The target is a DUF4325 domain-containing protein from Flavobacteriaceae, possibly just one domain of it: MIQIELNKKYGPVISDEESKLIYDELINLIDNNKTVKLNFKDIITMSTKSAKRIFGEIYFKMKPEDFYNRIIIENASSILQEIIYDSIINYSEGENK

The binder is a nanobody, and it starts out like this: QVQLVESGGGLVQAGGSLRLSCAASGYSYNDKAMGWFRQAPGKEREGVAAMNLIFGTTLYADSVKGRFTISRDKGKNTVYLQMDSLKPEDTATYYCAALRRRSLGPDADHWGQGTQVTVSS

Predicted complex (target, then binder):
Amino acid sequence: MIQIELNKKYGPVISDEESKLIYDELINLIDNNKTVKLNFKDIITMSTKSAKRIFGEIYFKMKPEDFYNRIIIENASSILQEIIYDSIINYSEGENK
Amino acid sequence: QVQLVESGGGLVQAGGSLRLSCAASGYSYNDKAMGWFRQAPGKEREGVAAMNLIFGTTLYADSVKGRFTISRDKGKNTVYLQMDSLKPEDTATYYCAALRRRSLGPDADHWGQGTQVTVSS
């Protein structure tokens, strides 16, 4: 299992540019059959665009069963949980039409 | 369609323990939480415990806090309800449910067939 300490790598706010780096790292780890723990301790916020890039795209690509088993999200604030949850719900196959 | 199969029910004396299992397969993109509900004869189905599948956070009915624990086995797509310190009033048919959100409300997308739990005094 691979652990990513987001605050230590990116600081307390995840920028849209950093969301691209996080997505690329996650895709590489997933393609190499890794399980990934994302530690959101001391992350204040990220944009909805960033959340969709990281989680909406990954959730759709992995399918629900694989996502629930291989992506572990820890220590996200209630505000971040809502941002992430909304990015997954609002990122449907038809959303970009 | 998600399929949900409960097991682990039975007869137990008050103060005893049971562990219910819910095997799930075929999750849809709308299935983001799982819950355990129960229904005694002549009563409405009530939420007991729920878990968010994305974050692993839990919610419990006040009547079961400290006694029941919902958990998930990541490798098997299985959700559990560990029931400790059982009381006669816990006697009911227990159902697992696939939910859009973590909630104790009875508005589930899909229900299992149910498993009977009987607690004798």

We number residues sequentially along each chain, not by an antibody scheme. The site on the target is mostly helical. One stretch runs from Tyr59 to Asn69, another from Gln81 to Glu93, and a strand contributes Ile72 and Ile73, so the surface mixes aromatic, aliphatic and acidic side chains.

Every effect you will hear about comes from comparing predicted complexes, so structures and outcomes alike are computed, not measured. Each candidate is built on the running best. At first that is the starting nanobody, which the prediction cannot place on the target with confidence.

We begin with Tyr29 to Phe in the binder's CDR1 and Phe55 to Leu in CDR2. Relative to the running best, the pair makes the nanobody a poorer predicted binder. One replacement removes a hydroxyl and the other an aromatic ring, but neither design has a dependable pose, so we have no contacts to reason from.

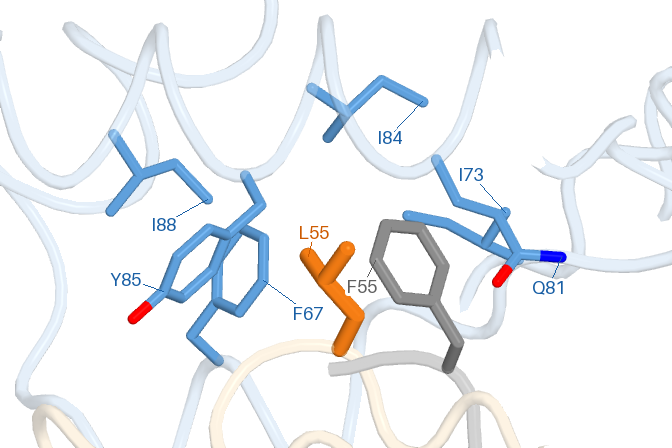
Phe55 to Leu beside target Phe67, Ile73, Ile84 and Tyr85, with the old side chain gray, the new one orange and the target's residues blue. Each close-up shows one of several predicted models, with close polar atoms joined by dashes; the text counts only contacts that most of the models share.

Next come Tyr27 to Arg, Leu53 to Met and Arg100 to Asp, one in each CDR. Predicted binding goes down. This candidate adds a positive charge in CDR1 and reverses one in CDR3, yet its placement stays uncertain and the cause is unclear.

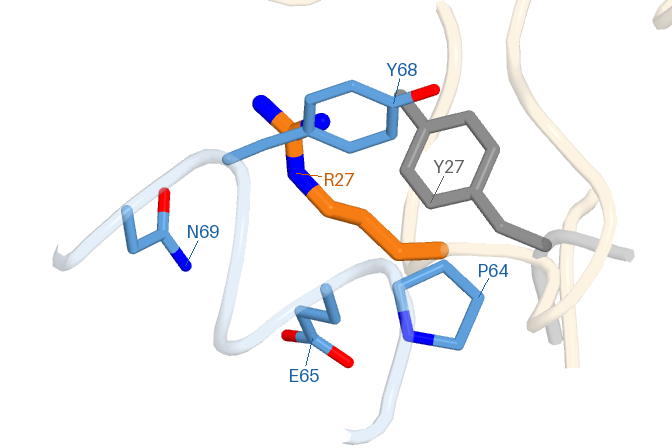
Tyr27 to Arg near target Pro64, Glu65, Tyr68 and Asn69.

Now take Leu53 to Glu alone, in CDR2. It is predicted to be unfavorable for binding. A carboxylate may suit this partly acidic surface less well than a hydrocarbon does, though without a settled pose that is a guess.

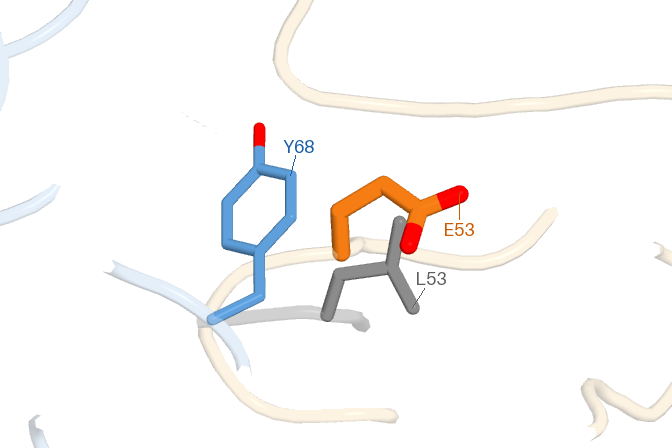
Leu53 to Glu, with target Tyr68.

The next candidate carries Lys32 to Tyr in CDR1. This makes the nanobody a better predicted binder, and it becomes the running best. We now have a credible pose, in which the new ring rests against target Tyr59, Tyr85, Ile88 and Ile89. A broad aromatic side chain plausibly fills that hydrophobic patch better than a flexible, charged lysine. Since nothing else changes, we can credit this replacement.

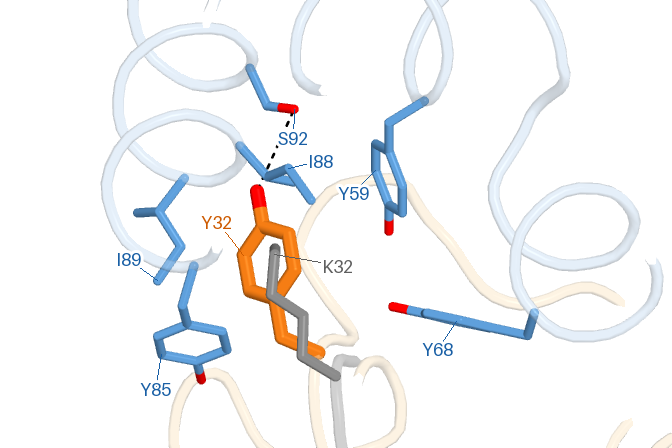
Lys32 to Tyr among target Tyr59, Tyr85, Ile88 and Ile89.

With Tyr32 in place, we try Leu53 to Phe and Ile54 to Leu in CDR2, with Arg102 to Gly in CDR3. The predicted direction is downward. In the running best, Leu53 leans on target Tyr68, Ile54 nestles against Phe67, Tyr85 and Ile88, and Arg102 only grazes Tyr85. The candidate has no reliable pose. Both CDR2 positions remain hydrophobic, so shape may matter here, although the glycine could also loosen CDR3.

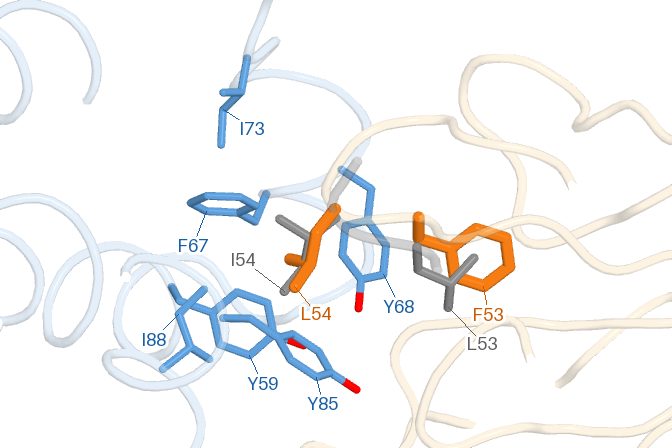
Ile54 to Leu and Leu53 to Phe, with target Phe67, Tyr68, Tyr85 and Ile88.

Then we have Ser28 to Thr and Asn30 to Gly in CDR1, plus Arg101 to Lys in CDR3. Together they are predicted to be strongly favorable, and all three carry forward. Their own contacts are faint before and after. Position 28 still brushes target Pro64 but leaves Tyr59, position 30 moves from Asn96 to Glu93, and position 101 stays at the edge of Tyr85.

Look instead at the rest of the binder. Tyr32 gains a hydrogen bond to target Glu93, framework Arg72 gains one to the backbone of Tyr68, and Tyr29 now lies against Ser92. In exchange, Tyr29 lets go of target Lys63, Tyr32 of Ile88, and Asn52 of Tyr85. Perhaps glycine's backbone freedom lets CDR1 settle differently, but we cannot divide the credit.

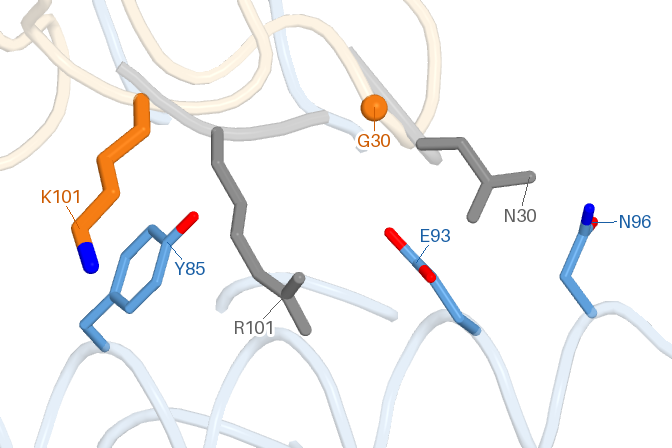
Arg101 to Lys and Asn30 to Gly, with target Tyr85, Glu93 and Asn96.

On that design we try Tyr27 to Asp, Leu53 to Ile and Ile54 to Pro. They make the nanobody a much poorer predicted binder, with no clear placement. In the running best, Tyr27 lies against target Glu65 and Tyr68, Leu53 against Tyr68, and Ile54 against Tyr85 and Ile88. Aspartate would put like charges together near Glu65, and proline constrains the CDR2 backbone. Either could contribute.

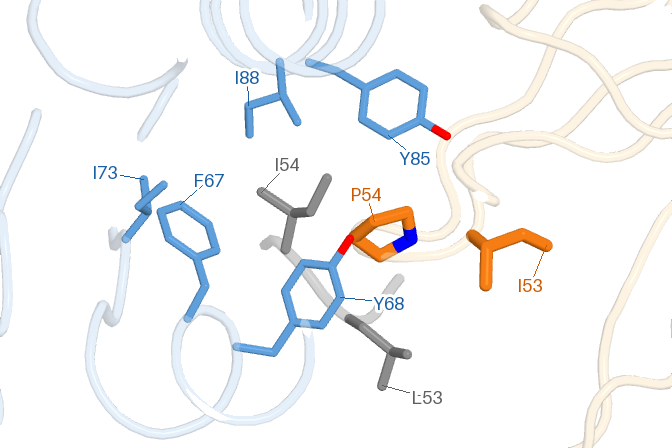
Ile54 to Pro and Leu53 to Ile, with target Phe67, Tyr68, Tyr85 and Ile88.

Next are Gly30 to Ser and Asp31 to Val in CDR1, with Ser103 to Thr in CDR3. Predicted binding falls sharply. Position 30 loses its light touch on target Glu93, position 31 keeps its backbone hydrogen bond to Tyr68, and position 103 has no lasting contact either way. Binder Tyr29 returns to target Lys63, as it sat before the glycine arrived. That suggests a shift in CDR1, but these small differences hardly explain so large a drop.

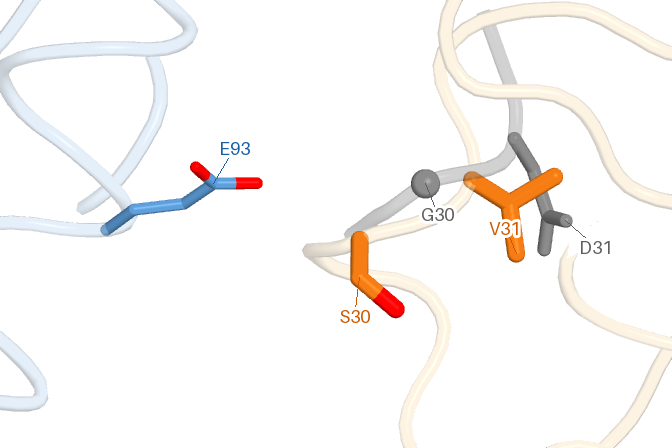
Asp31 to Val and Gly30 to Ser, with target Glu93.

Now consider Tyr29 to Leu, Leu53 to Val and Arg100 to Met. The set is predicted to be highly unfavorable, and the pose becomes uncertain. In the running best, Tyr29 sits among target Tyr59, Phe60, Pro64, Ser92 and Asn96 and hydrogen bonds to the Phe60 backbone. Arg100 forms a salt bridge with Glu93 and a backbone hydrogen bond to Tyr85. Leucine has no ring or hydroxyl, methionine has no charge, and valine has less reach toward Tyr68, so several losses may add up.

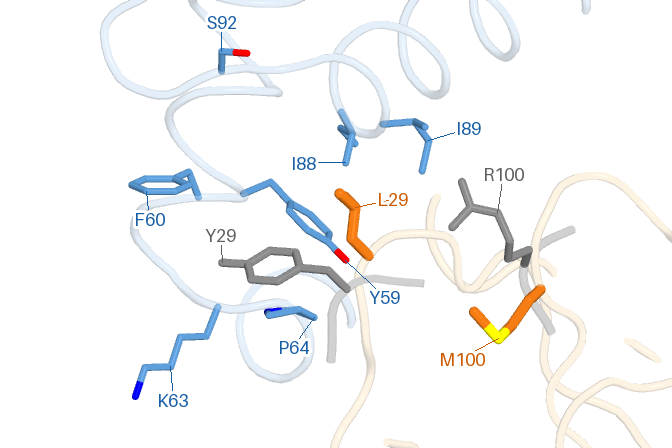
Tyr29 to Leu and Arg100 to Met, with target Tyr59, Phe60, Pro64, Ile89 and Ser92.

The following candidate stays within CDR2: Leu53 to His, Phe55 to Tyr and Thr57 to Ala. It is a far poorer predicted binder, again without a trustworthy pose. Phe55 had been pressed against target Ile73, Gln81 and Ile84, where an added hydroxyl may be hard to accommodate. Histidine also puts a polar ring in place of the leucine on Tyr68. Thr57 only skims Gln81, so it seems the least likely cause.

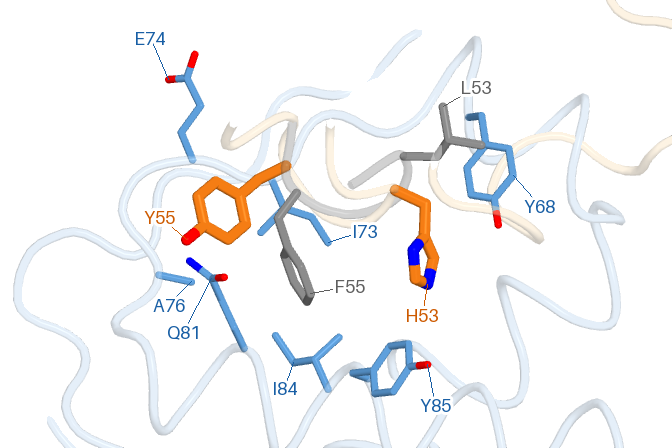
Phe55 to Tyr and Leu53 to His, laid onto the earlier design's pose, with target Tyr68, Ile73, Gln81 and Ile84.

Here is a single replacement in CDR1, Tyr27 to Phe. Predicted binding drops steeply. The ring still meets target Glu65 and Tyr68, while framework Lys74 loses its contact with target Ile72. Only a hydroxyl has gone, so we infer that it matters, but no hydrogen bond from it shows up to tell us why.

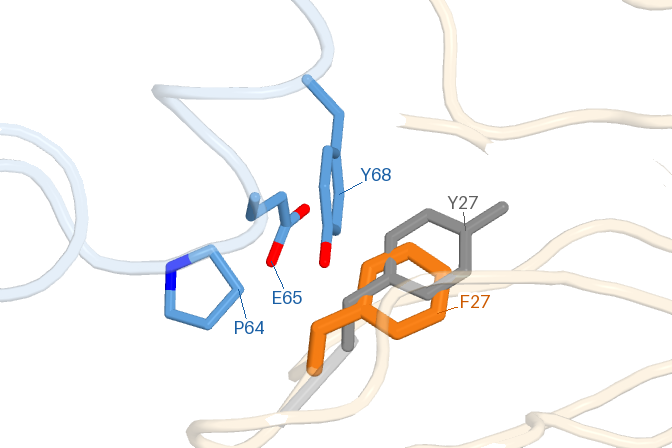
Tyr27 to Phe beside target Pro64, Glu65 and Tyr68.

At the same position, we try Tyr27 to Ser. This is predicted to be very unfavorable. Serine makes no persistent contact with the target. Binder Lys74 again leaves Ile72, and binder Asn77 loses a hydrogen bond to Asn69. A hydroxyl on so short a side chain apparently cannot stand in for tyrosine.

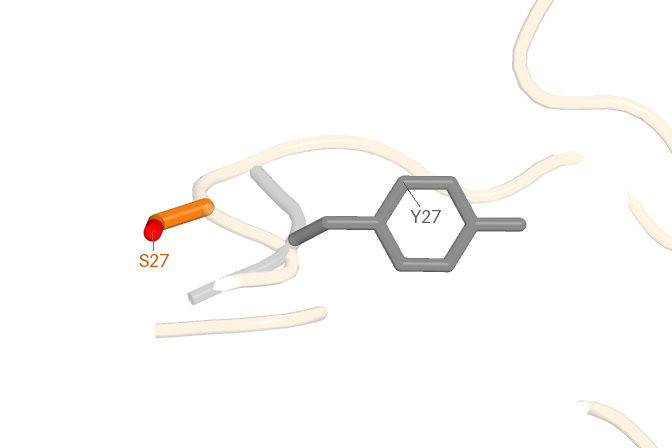
Tyr27 to Ser, with the old binder laid onto the new pose and no target residue close enough to draw.

We move to Asp31 to His, Thr57 to Ser and Arg100 to Lys, spread across the three CDRs. They make the nanobody a much weaker predicted binder. Yet His31 keeps the backbone hydrogen bond to target Tyr68, Ser57 still skims Gln81, and Lys100 keeps both the Glu93 salt bridge and the backbone bond to Tyr85. The contacts do not explain this result.

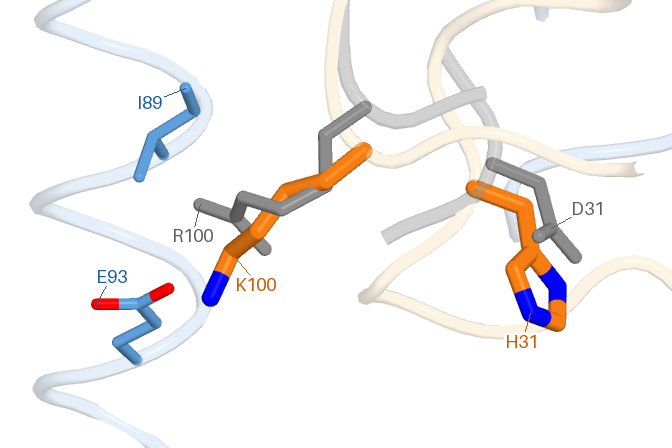
Arg100 to Lys and Asp31 to His, with target Ile89 and Glu93.

Then come Tyr29 to Arg, Gly30 to Thr and Ile54 to Glu. Predicted binding heads sharply downward, and the model can no longer place the binder with confidence. Charges now replace the ring that lay against target Tyr59, Phe60 and Pro64, and the isoleucine that lay against Tyr85 and Ile88. Burying them is probably costly, and threonine also restricts the backbone at position 30.

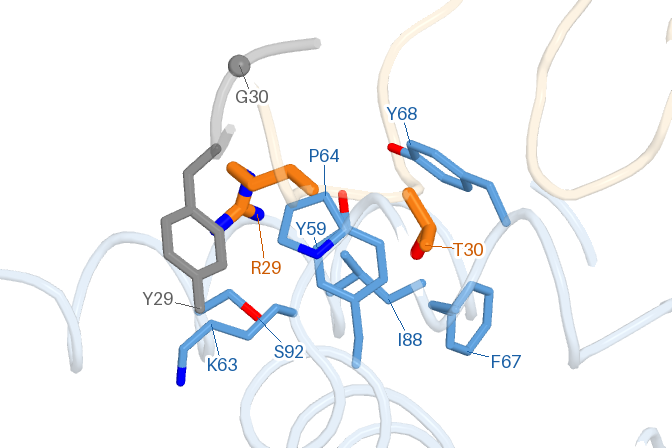
Tyr29 to Arg and Gly30 to Thr, laid onto the earlier design's pose, with target Tyr59, Lys63, Pro64 and Ser92.

Next is Thr28 to Tyr in CDR1, on its own. It is unfavorable for predicted binding. Both side chains merely brush target Pro64, so the large ring finds no new partner. Why it should do harm is not evident from the contacts.

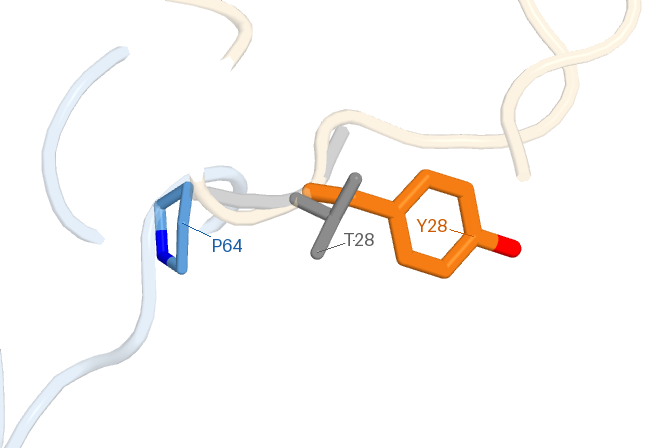
Thr28 to Tyr beside target Pro64.

We return to its neighbor with Tyr27 to Trp. This makes the nanobody a considerably poorer predicted binder. Tryptophan still covers target Glu65 and Tyr68, as phenylalanine did. Taking these with serine, we can infer that the position favors tyrosine's particular combination of size and hydroxyl.

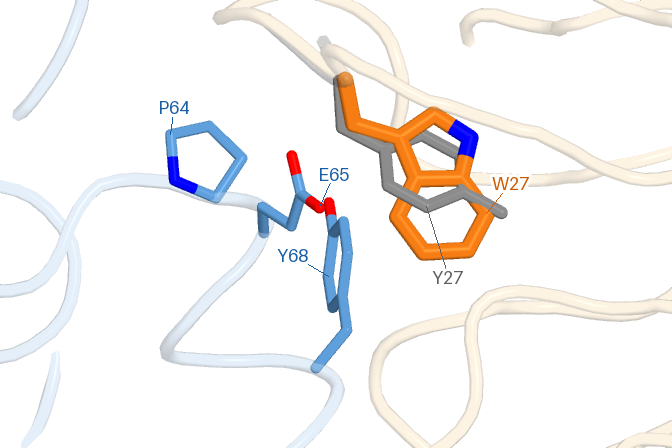
Tyr27 to Trp beside target Pro64, Glu65 and Tyr68.

Now we pair Asp31 to Val in CDR1 with Asn52 to Ser in CDR2. Predicted binding goes up, and this becomes the running best. Val31 keeps the backbone hydrogen bond to target Tyr68, and position 52 has no stable contact before or after. Binder Ile54 actually leaves Tyr85, and Asn77 gives up its bond to Asn69, so the contacts do not account for the gain.

Removing a negative charge may help, or serine may suit the loop's shape. Remember, though, that Val31 also appeared in a candidate that fared far worse, alongside Ser30 and Thr103. Its value may depend on its company, and neither replacement is tested alone.

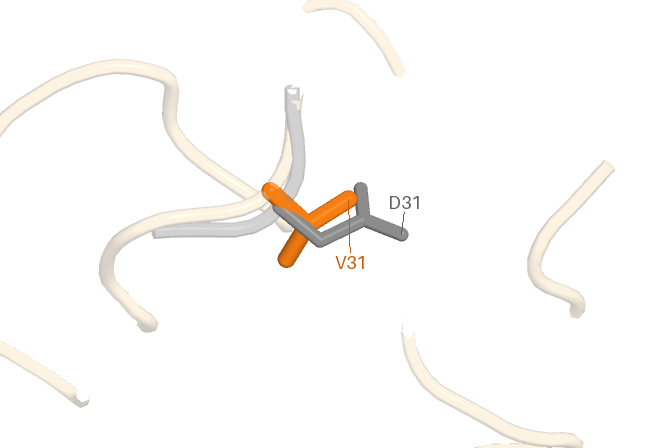
Asp31 to Val, with no target residue close enough to draw.

That candidate is the best overall, and here is its sequence: QVQLVESGGGLVQAGGSLRLSCAASGYTYGVYAMGWFRQAPGKEREGVAAMSLIFGTTLYADSVKGRFTISRDKGKNTVYLQMDSLKPEDTATYYCAALRKRSLGPDADHWGQGTQVTVSS

It carries Ser28 to Thr, Asn30 to Gly, Asp31 to Val, Lys32 to Tyr, Asn52 to Ser and Arg101 to Lys. It is predicted to bind far better than the starting nanobody, with a confidently modelled interface.

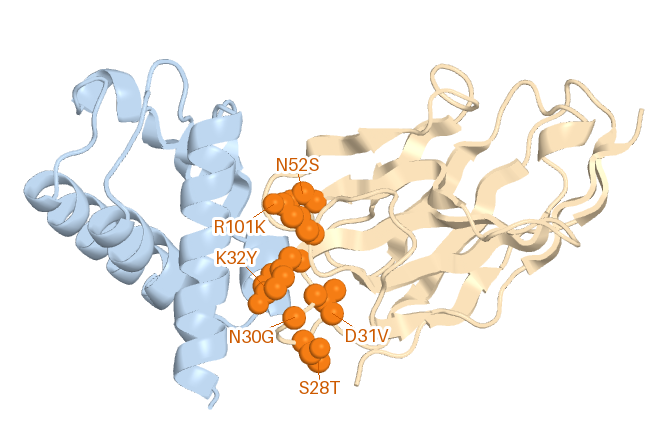
The whole final complex, with the target pale blue, the binder pale orange and the side chains that differ from the start as orange spheres.

So what does this target want from a binder? The predictions favor tyrosines in CDR1. Tyr32 covers target Tyr59, Tyr85 and Ile89 and hydrogen bonds to Glu93. Tyr27 lies against Glu65 and Tyr68. Tyr29 sits among Tyr59, Phe60, Pro64 and Ser92 and bonds to the Phe60 backbone. Single replacements support the choice at 32 and 27, while Tyr29 is only ever changed along with other residues.

In CDR2, they favor hydrophobic side chains: Leu53 on target Tyr68, Ile54 on Ile88, and Phe55 on Ile73, Gln81 and Ile84. In CDR3, they favor positive charges, with Arg100 pairing with Glu93 and Lys101 pairing with Glu82 while resting on Tyr85. Hydrogen bonds complete the interface, from the Val31 backbone and framework Arg72 to target Tyr68, from the Gly75 backbone to Asn69, and from Asn77 to Glu65.

The predictions argue against replacing Tyr27, even with another aromatic, against a bulky ring at 28, and against an acid at 53. More tentatively, because the evidence comes from combined replacements, they favor keeping Gly30 and Arg100 and avoiding charge or altered shape at 29 and across 53 to 55.